Side-chain swaps in a nanobody against a Veillonella methyltransferase domain-containing protein

Target sequence: HQGHLEKAKPVMEGHITFMDKASMLVAHVVDPQPGERILDCCAAPGGKSMHMASLMNNTGAIMSCDIYDHKFELMNQNAERLGVSIVSTKLQDGRYLPDNWKEQFDRVLVDAPCSGLGILQKKLDMRWRKTQSLLTDLPPLQLEILEKAAEMVKVDGYLVYSTCTINSGENEDVLEKFLVSHKNFIIDPVSFDGLPQAVEGMITTYPPRDQMDGFFMARVKRIS

Starting nanobody sequence: QVQLQESGGGLVQAGSSLRLACAATGSFSRIILSGWYRQAPGKQRGMVAIILSNGISLYADSVKGRFTISRDNAKNTVYLQMNSLKPEDTATYYCHADALLSPDDPDGLGAYWGQGTQVTVSS

Predicted structure:
């Protein structure tokens, strides 16, 4: 209820604002073009799918997947509010995408499930209790999703990996492991002035430095 | 809904400068990100520059060091200062804004586009 959230309101509002700014950069890193076919592998609650559709001038197609079907109604409501008609939703685990989707998408977004270390102040129930097993268990899951998503990208198409954590084990390490085993993908660098990069083409936002929630983004291109 | 109105395009000689402006009006909670995109005949629409309200910006490699994006939050206006213009900068330039229509729905972010203004750079 509104009452107990008001005691936490200054912190919650601040983190929502920072996260919104960082998370909206993801759609610009995808850089979807009108008429393209886009896959959003871990889409719920769907804000990035709606943002991408708006960037595409509501022209093309977006397939939005997640394992959480109770949020698809919210996605449909937001689509109506925003005048978006190109987003289709499907209950799909990102590790087990249909074979007939292989090489069918111009761009694929993996906004991966993550530890949430970059948004801990915003998620009151996510604090500390999850840290040890998440740090161990999430990177293999994130890599598995990324590897399956990579199969869905057309040659000359793009794959974007993003997370809501500052943990390098979920971020740089996952992407580097992917690139070692997938030589048909190369980093396609994107850099923002004001957001320094430890590794070229891998963008990490860091709350104390950037006045944003912690987020990681990288874009790779399929060359074969 | 957000309406974007561009101004400042035109025909100039290579090496010249132009300043584009784009004013946002309409019904919105706030504009989070503003920017400029361009499209030349036969090419995809491409990002030129984007800027957040806190000044974080992204430039296309081809314009870095020559173009400067800025914003006036009080006027809801974004500017693109284009210096040392080259013939390859010839394109229709589109204003872009990401806006929240409601402050209590961060997933309600929409992207909006202007009608475009022509910039032609002759050699």
């Amino acid at each position: 209820h509104q009452g107990h959230l008001e005691k936490a309101k200054p912190v919650m509002e601040g983190h929502i604002t920072f996260m919104d700014k960082a998370s909206m950069l993801v759609a610009h890193v995808v850089d979807p073009q009108p008429g393209e076919r886009i896959l959003d592998c871990c889409a719920a609650p769907g804000g990035k799918s709606m943002h991408m559709a708006s960037l595409m001038n509501n022209t093309g197609a977006i397939m939005s997947c997640d394992i959480y079907d109770h949020k698809f109604e919210l996605m449909n409501q937001n689509a109506e509010r925003l005048g978006v008609s190109i987003v289709s939703t499907k209950l799909q685990d990102g590790r087990y995408l249909p074979d007939n989707w292989k090489e069918q998408f111009d761009r694929v977004l993996v906004d991966a499930p993550c530890s949430g270390l970059g948004i801990l102040q915003k998620k009151l129930d996510m604090r500390w209790r999850k840290t040890q097993s998440l740090l161990t268990d999430l990177p293999p899951l994130q890599l598995e999703i990324l590897e399956k998503a990579a199969e869905m990208v057309k040659v000359d198409g793009y794959l974007v990996y993003s997370t809501c954590t500052i943990n390098s084990g979920e971020n740089e390490d996952v992407l580097e492991k992917f690139l070692v085993s997938h030589k048909n993908f190369i980093i396609d660098p994107v850099s923002f002035d004001g957001l320094p990069q430890a590794v070229e083409g891998m963008i990490t936002t860091y709350p104390p430095r950037d006045q944003m929630d912690g987020f990681f983004m990288a874009r790779v291109k399929r060359i074969s | 809904q957000v309406q974007l109105q561009e101004s400042g395009g035109g025909l100039v000689q290579a090496g010249s400068s132009l300043r584009l402006a784009c004013a946002a009006t309409g019904s919105f909670s706030r504009i989070i990100l503003s920017g400029w995109y361009r499209q030349a005949p036969g090419k995809q629409r491409g990002m030129v520059a984007i800027i957040l309200s806190n000044g974080i910006s992204l430039y296309a490699d081809s314009v870095k060091g020559r173009f400067t994006i800025s914003r006036d939050n009080a006027k809801n206006t974004v500017y693109l200062q284009m210096n040392s213009l080259k013939p390859e900068d010839t394109a229709t330039y589109y204003c872009h804004a990401d806006a929240l229509l409601s402050p209590d729905d961060p997933d309600g972010l929409g992207a909006y586009w202007g009608q475009g203004t022509q910039v032609t750079v002759s050699s």

The site combined the target's helical residues Met24, Leu25, His28, His51, Ser54 and Leu55 with a loop spanning Val190 to Leu195. The binder engaged it through all three complementarity-determining regions (CDRs) and part of its framework. All structures and binding outcomes here were computed, not measured. Numbering runs sequentially along each chain, following no antibody scheme.

Round 1. In the binder, p.Leu52Ile + p.His96Asp replaced a CDR2 leucine touching target Leu25 and a CDR3 histidine touching target His28. Grafting both onto the starting sequence greatly loosened its predicted grip, and they were discarded. No reliable binding arrangement emerged. Altered branching or the added charge may have been responsible, but neither swap was isolated.

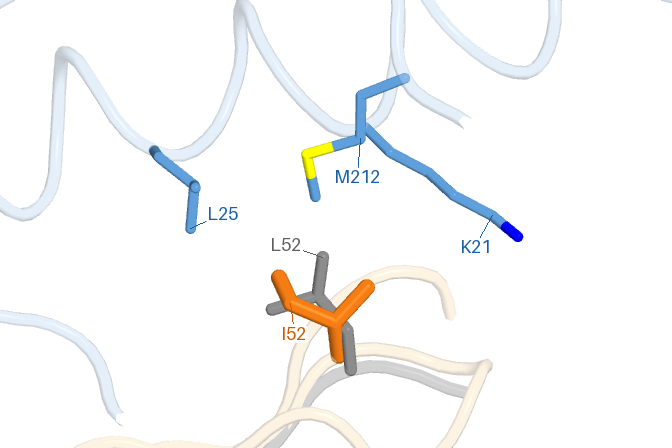
Swap p.Leu52Ile overlaid on the parent pose, with the old side chain gray, the new one orange and target Lys21, Leu25 and Met212 blue. Each close-up shows one of several predicted models, with close polar atoms joined by dashes; the text follows the consensus of the predictions, so the two can differ.

Round 2. The swap p.Ile32Leu changed a CDR1 residue resting against target Met24. Modelling indicated improved binding, and the variant became the parent sequence. Leucine kept that contact, while binder Leu52 gained one with target Met212. Moving the branch point away from the backbone may have eased local packing.

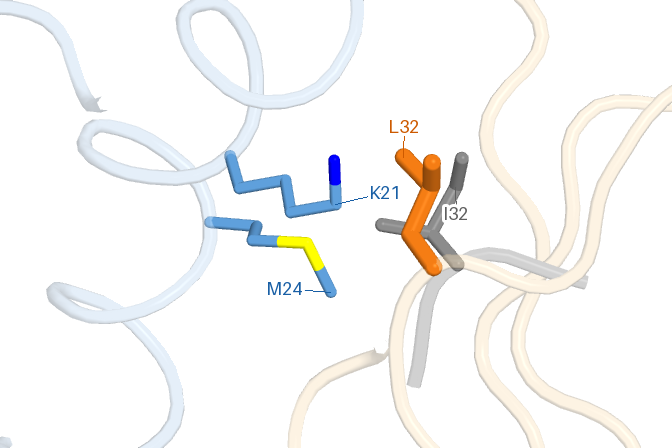
Swap p.Ile32Leu beside target Lys21 and Met24.

Round 3. In CDR3, p.Gly108Leu replaced a glycine with no consistent target contact. So modified, the binder was predicted to bind more readily, and the swap was carried forward. Leucine reached target Met50, Asn78, Arg81 and Leu82, plausibly burying unused surface. Binder Asp107 gained a salt bridge to target Lys21, which also hydrogen-bonded to the binder's Pro106 backbone, while binder Ser53 moved its hydrogen bond from that lysine to target Asp20.

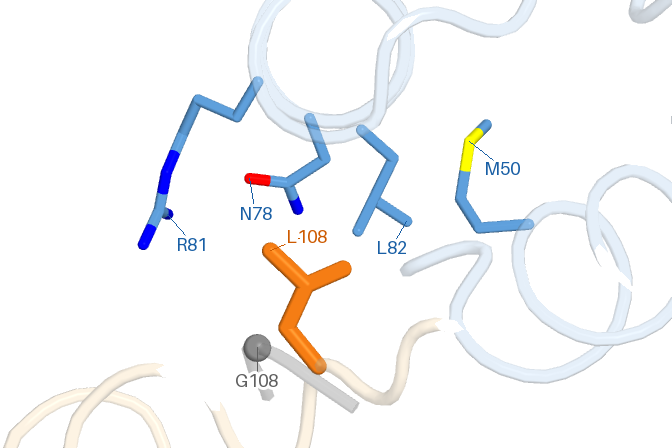
Swap p.Gly108Leu with target Met50, Asn78, Arg81 and Leu82.

Round 4. The pair p.Ser53Lys + p.Asp98Gln altered the CDR2 serine bonded to target Asp20 and a CDR3 aspartate hydrogen-bonded to target His28 and His51. Adding it loosened the parent's modelled grip, and it was dropped. Lysine only grazed Asp20, whereas glutamine kept both histidine bonds. The binder shifted and lost packing elsewhere, which, with the missing serine bond, may explain the decline.

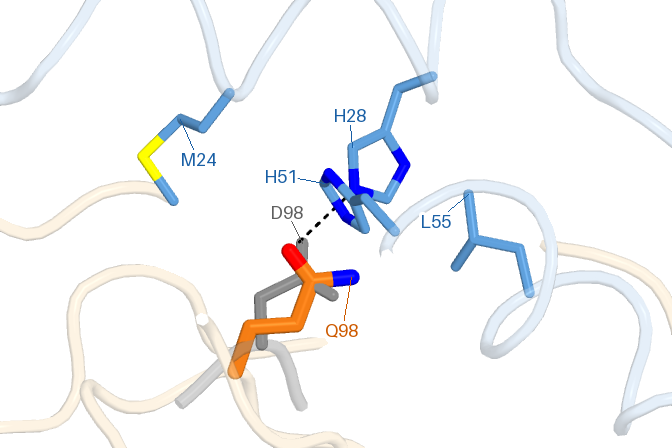
Swap p.Asp98Gln with target Met24, His28, His51 and Leu55.

Round 5. In CDR1, p.Leu33Glu replaced a leucine lying against target Met24 and His28. The prediction was severely impaired binding, so the parent sequence stood. Glutamate touched both residues and hydrogen-bonded to His28, but the pose shifted, and binder Leu52 and Ser53 lost contacts. The new bond probably could not repay the cost of stripping water from a carboxylate.

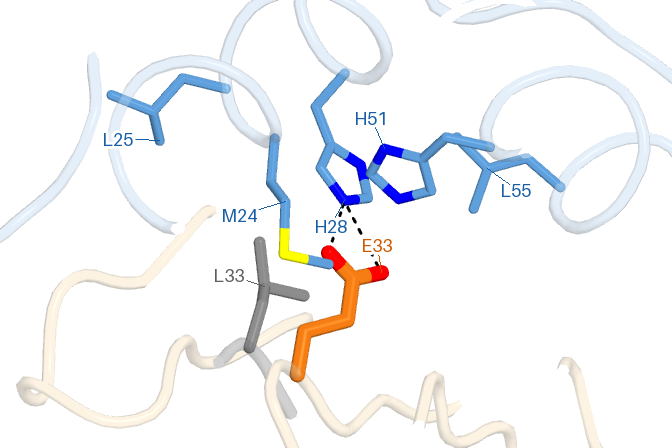
Swap p.Leu33Glu among target Met24, Leu25, His28 and His51.

Round 6. The swaps p.Arg30Ser + p.Leu109Arg changed a CDR1 arginine salt-bridged to target Asp20 and a CDR3 leucine contacting target Met24 and His51. Carrying both, the binder was expected to bind far less readily, and neither was kept. It could not be placed with confidence. Losing the salt bridge, putting a charge at a packing position, or both could account for this.

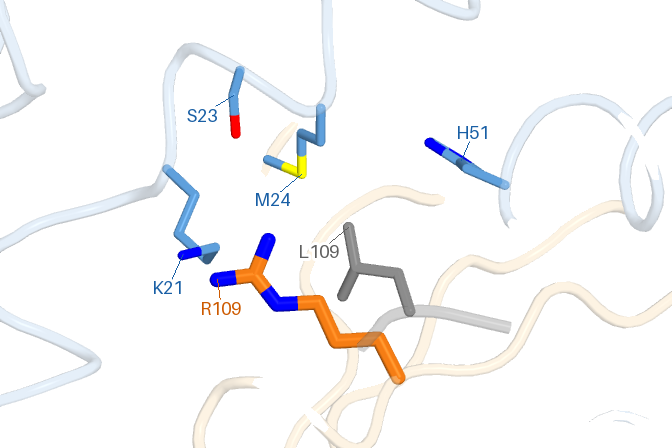
Swap p.Leu109Arg overlaid on the parent pose, near target Lys21, Met24 and His51.

Round 7. The pair p.Ile56Tyr + p.Ala111Leu enlarged a CDR2 residue touching target Phe192, Gly194, Leu195 and Met212, and a CDR3 residue touching target Ser54 and Leu55. Grafting it on improved the predicted grip, giving a new parent sequence. Tyrosine exchanged Met212 for packing and a hydrogen bond with target Asp210, while leucine met target His51 and Ser54. In the shifted pose, framework Arg45 bonded to the target backbone at Ser54 and Leu55, although binder Leu32 and Leu52 left target Met24. The added bonds may have outweighed the losses, but neither swap could be credited alone.

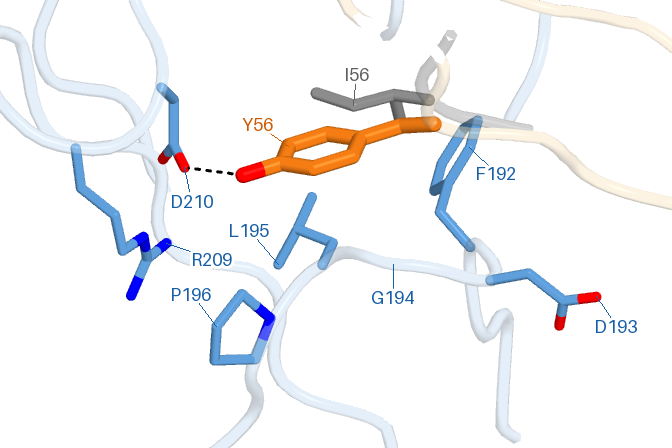
Swap p.Ile56Tyr with target Phe192, Gly194, Leu195 and Asp210.

Round 8. In CDR3, p.Gly110His replaced a glycine lacking any stable target contact. Modelling returned greatly impaired binding, and glycine was retained. Histidine touched target Ser54, but the binder moved, its Arg45 losing the bond to that serine and its Tyr56 leaving target Phe192. The loop may depend on glycine's small size or backbone freedom.

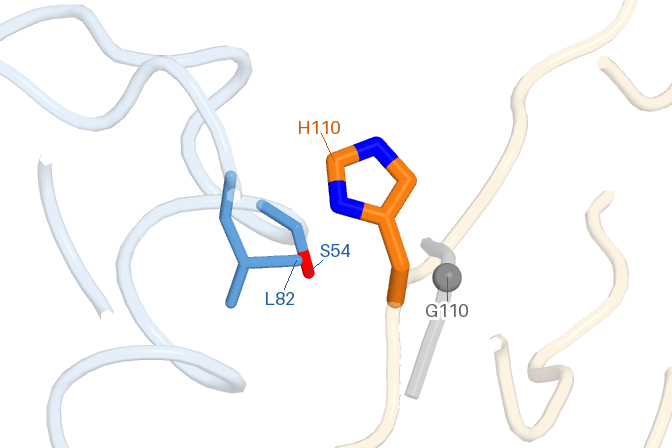
Swap p.Gly110His near target Ser54 and Leu82, with the parent overlaid on the new pose.

Round 9. The swap p.Leu33Glu was applied to the updated parent, whose leucine still contacted target Met24 and His28. The resulting binder was predicted to bind far less readily and was set aside. Glutamate again bonded to His28, but lost Met24, and framework Tyr37 and Arg45 gave up their original hydrogen bonds as the pose shifted. Charge again seemed a poor substitute for nonpolar packing.

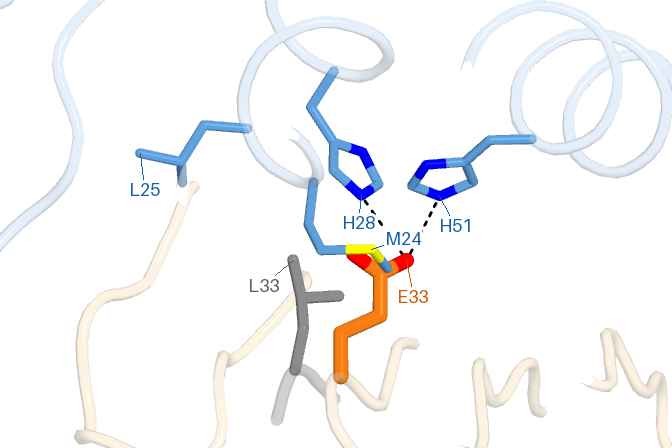
Swap p.Leu33Glu with target Met24, Leu25, His28 and His51.

Round 10. In CDR2, p.Leu52Trp replaced the leucine seated against target Leu25 and Met212. Introducing it sharply loosened the computed grip, leaving the parent sequence in place. No dependable pose was found, suggesting that the indole ring was too bulky for this space.

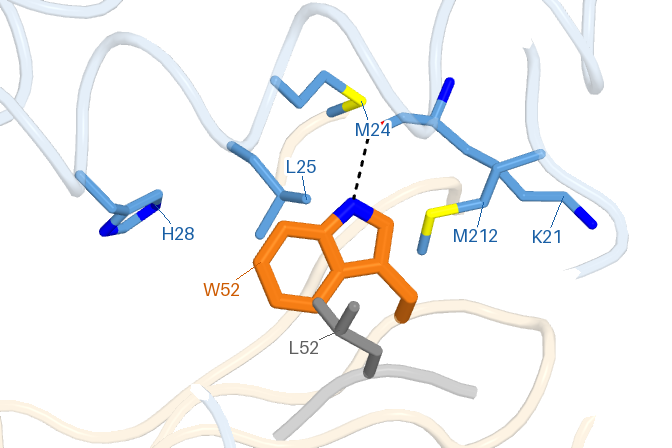
Swap p.Leu52Trp among target Met24, Leu25, His28 and Met212.

Round 11. The combination p.Leu52Trp + p.Gly110His changed that same leucine and the glycine without a regular target partner. Predicted binding was greatly impaired, and the pair was discarded. Tryptophan contacted target Asp20, Met24, Leu25 and Met212, and histidine reached target Ser54 and Leu82. However, binder Leu33 lost target His28, and some framework contacts disappeared. The larger side chains apparently fitted only by displacing the binder.

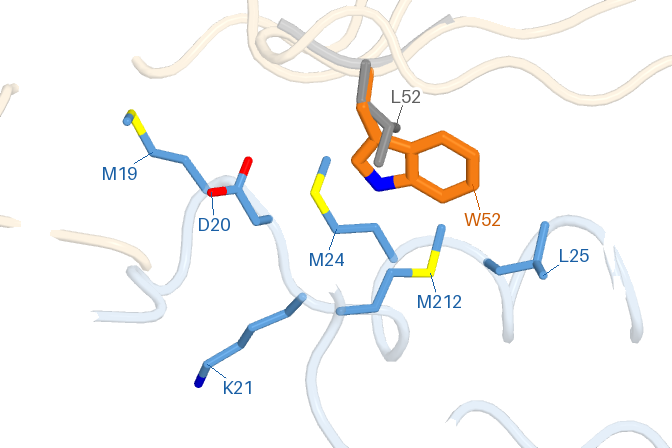
Swap p.Leu52Trp near target Asp20, Met24, Leu25 and Met212, with the parent overlaid on the new pose.

Round 12. In p.Leu52Trp + p.Asn54Asp, the leucine was replaced along with a CDR2 asparagine hydrogen-bonded to the backbone of target Asp210. With these swaps, the binder was expected to bind much less readily, and the parent sequence stayed. It adopted a different pose, with tryptophan touching target Lys21 and aspartate forming a salt bridge to it. These contacts probably could not replace the original fit.

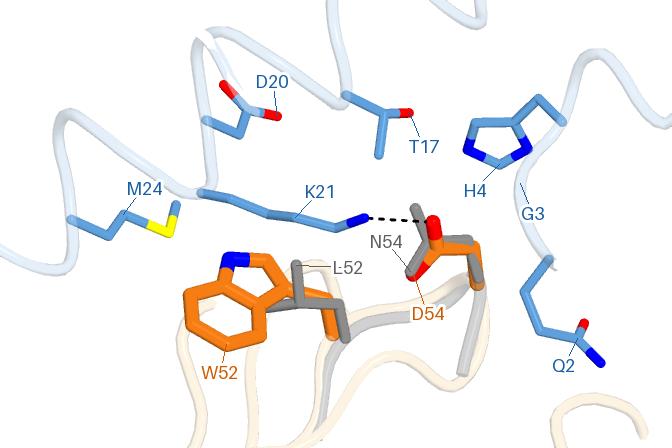
Swaps p.Leu52Trp + p.Asn54Asp near target Asp20, Lys21 and Met24, with the parent overlaid on the new pose.

Round 13. In CDR3, p.Ser102Lys changed a serine with no persistent target contact. Grafting it onto the parent sequence left the predicted grip about the same, and it was not adopted. The pose shifted, but lysine likewise found no steady partner, perhaps because it faced solvent.

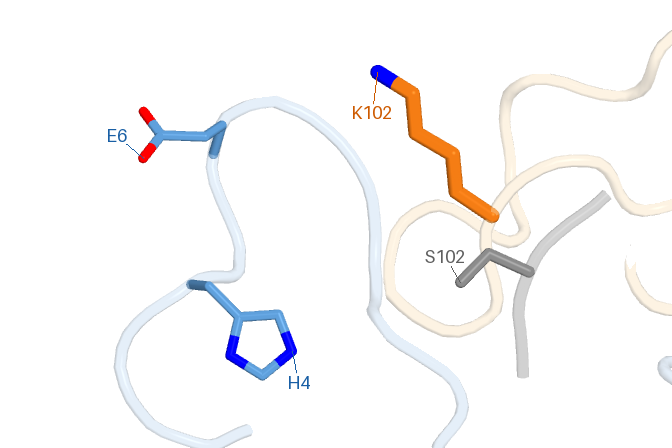
Swap p.Ser102Lys with target His4 and Glu6.

Round 14. The swap p.Leu33Ser shortened the CDR1 side chain adjoining target Met24 and His28. Modelling indicated severely impaired binding, so leucine was kept. The variant had no reliable placement. Since neutral serine fared poorly, as glutamate had, hydrophobic bulk probably mattered here.

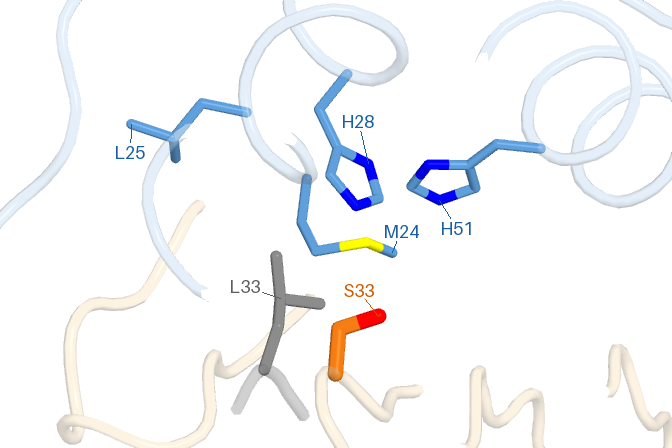
Swap p.Leu33Ser with target Met24, Leu25, His28 and His51.

The best design carried p.Ile32Leu + p.Ile56Tyr + p.Gly108Leu + p.Ala111Leu. Its interface was confidently modelled, and it was predicted to bind far better than the starting nanobody.

Final sequence: QVQLQESGGGLVQAGSSLRLACAATGSFSRILLSGWYRQAPGKQRGMVAIILSNGYSLYADSVKGRFTISRDNAKNTVYLQMNSLKPEDTATYYCHADALLSPDDPDLLGLYWGQGTQVTVSS

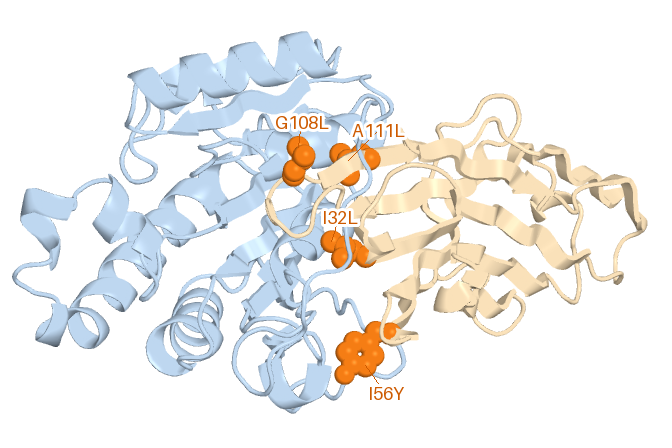
The final complex, with the target pale blue, the binder pale orange and side chains differing from the start as orange spheres.

Overall, the predictions favored medium-sized hydrophobic side chains against the target's helices: binder Leu33 on target Met24 and His28, and binder Leu52 on target Leu25 and neighboring Met212. Binder Ile50, Tyr56 and Leu58 covered target Phe192, with Tyr56 favored jointly with binder Leu111. Leucine was also preferred at binder positions 32 and 108, although the latter's contacts were not evident in the final interface.

Polar contacts complemented this packing. Binder Tyr37 and Asp98 bonded to target His28, binder Arg30 and Ser53 to target Asp20, binder Asp107 to target Lys21, and binder Arg45, Asn54 and Ser57 to the target backbone. The predictions disfavored glutamate or serine at binder position 33, tryptophan at 52 and histidine at 110, even when these made new contacts.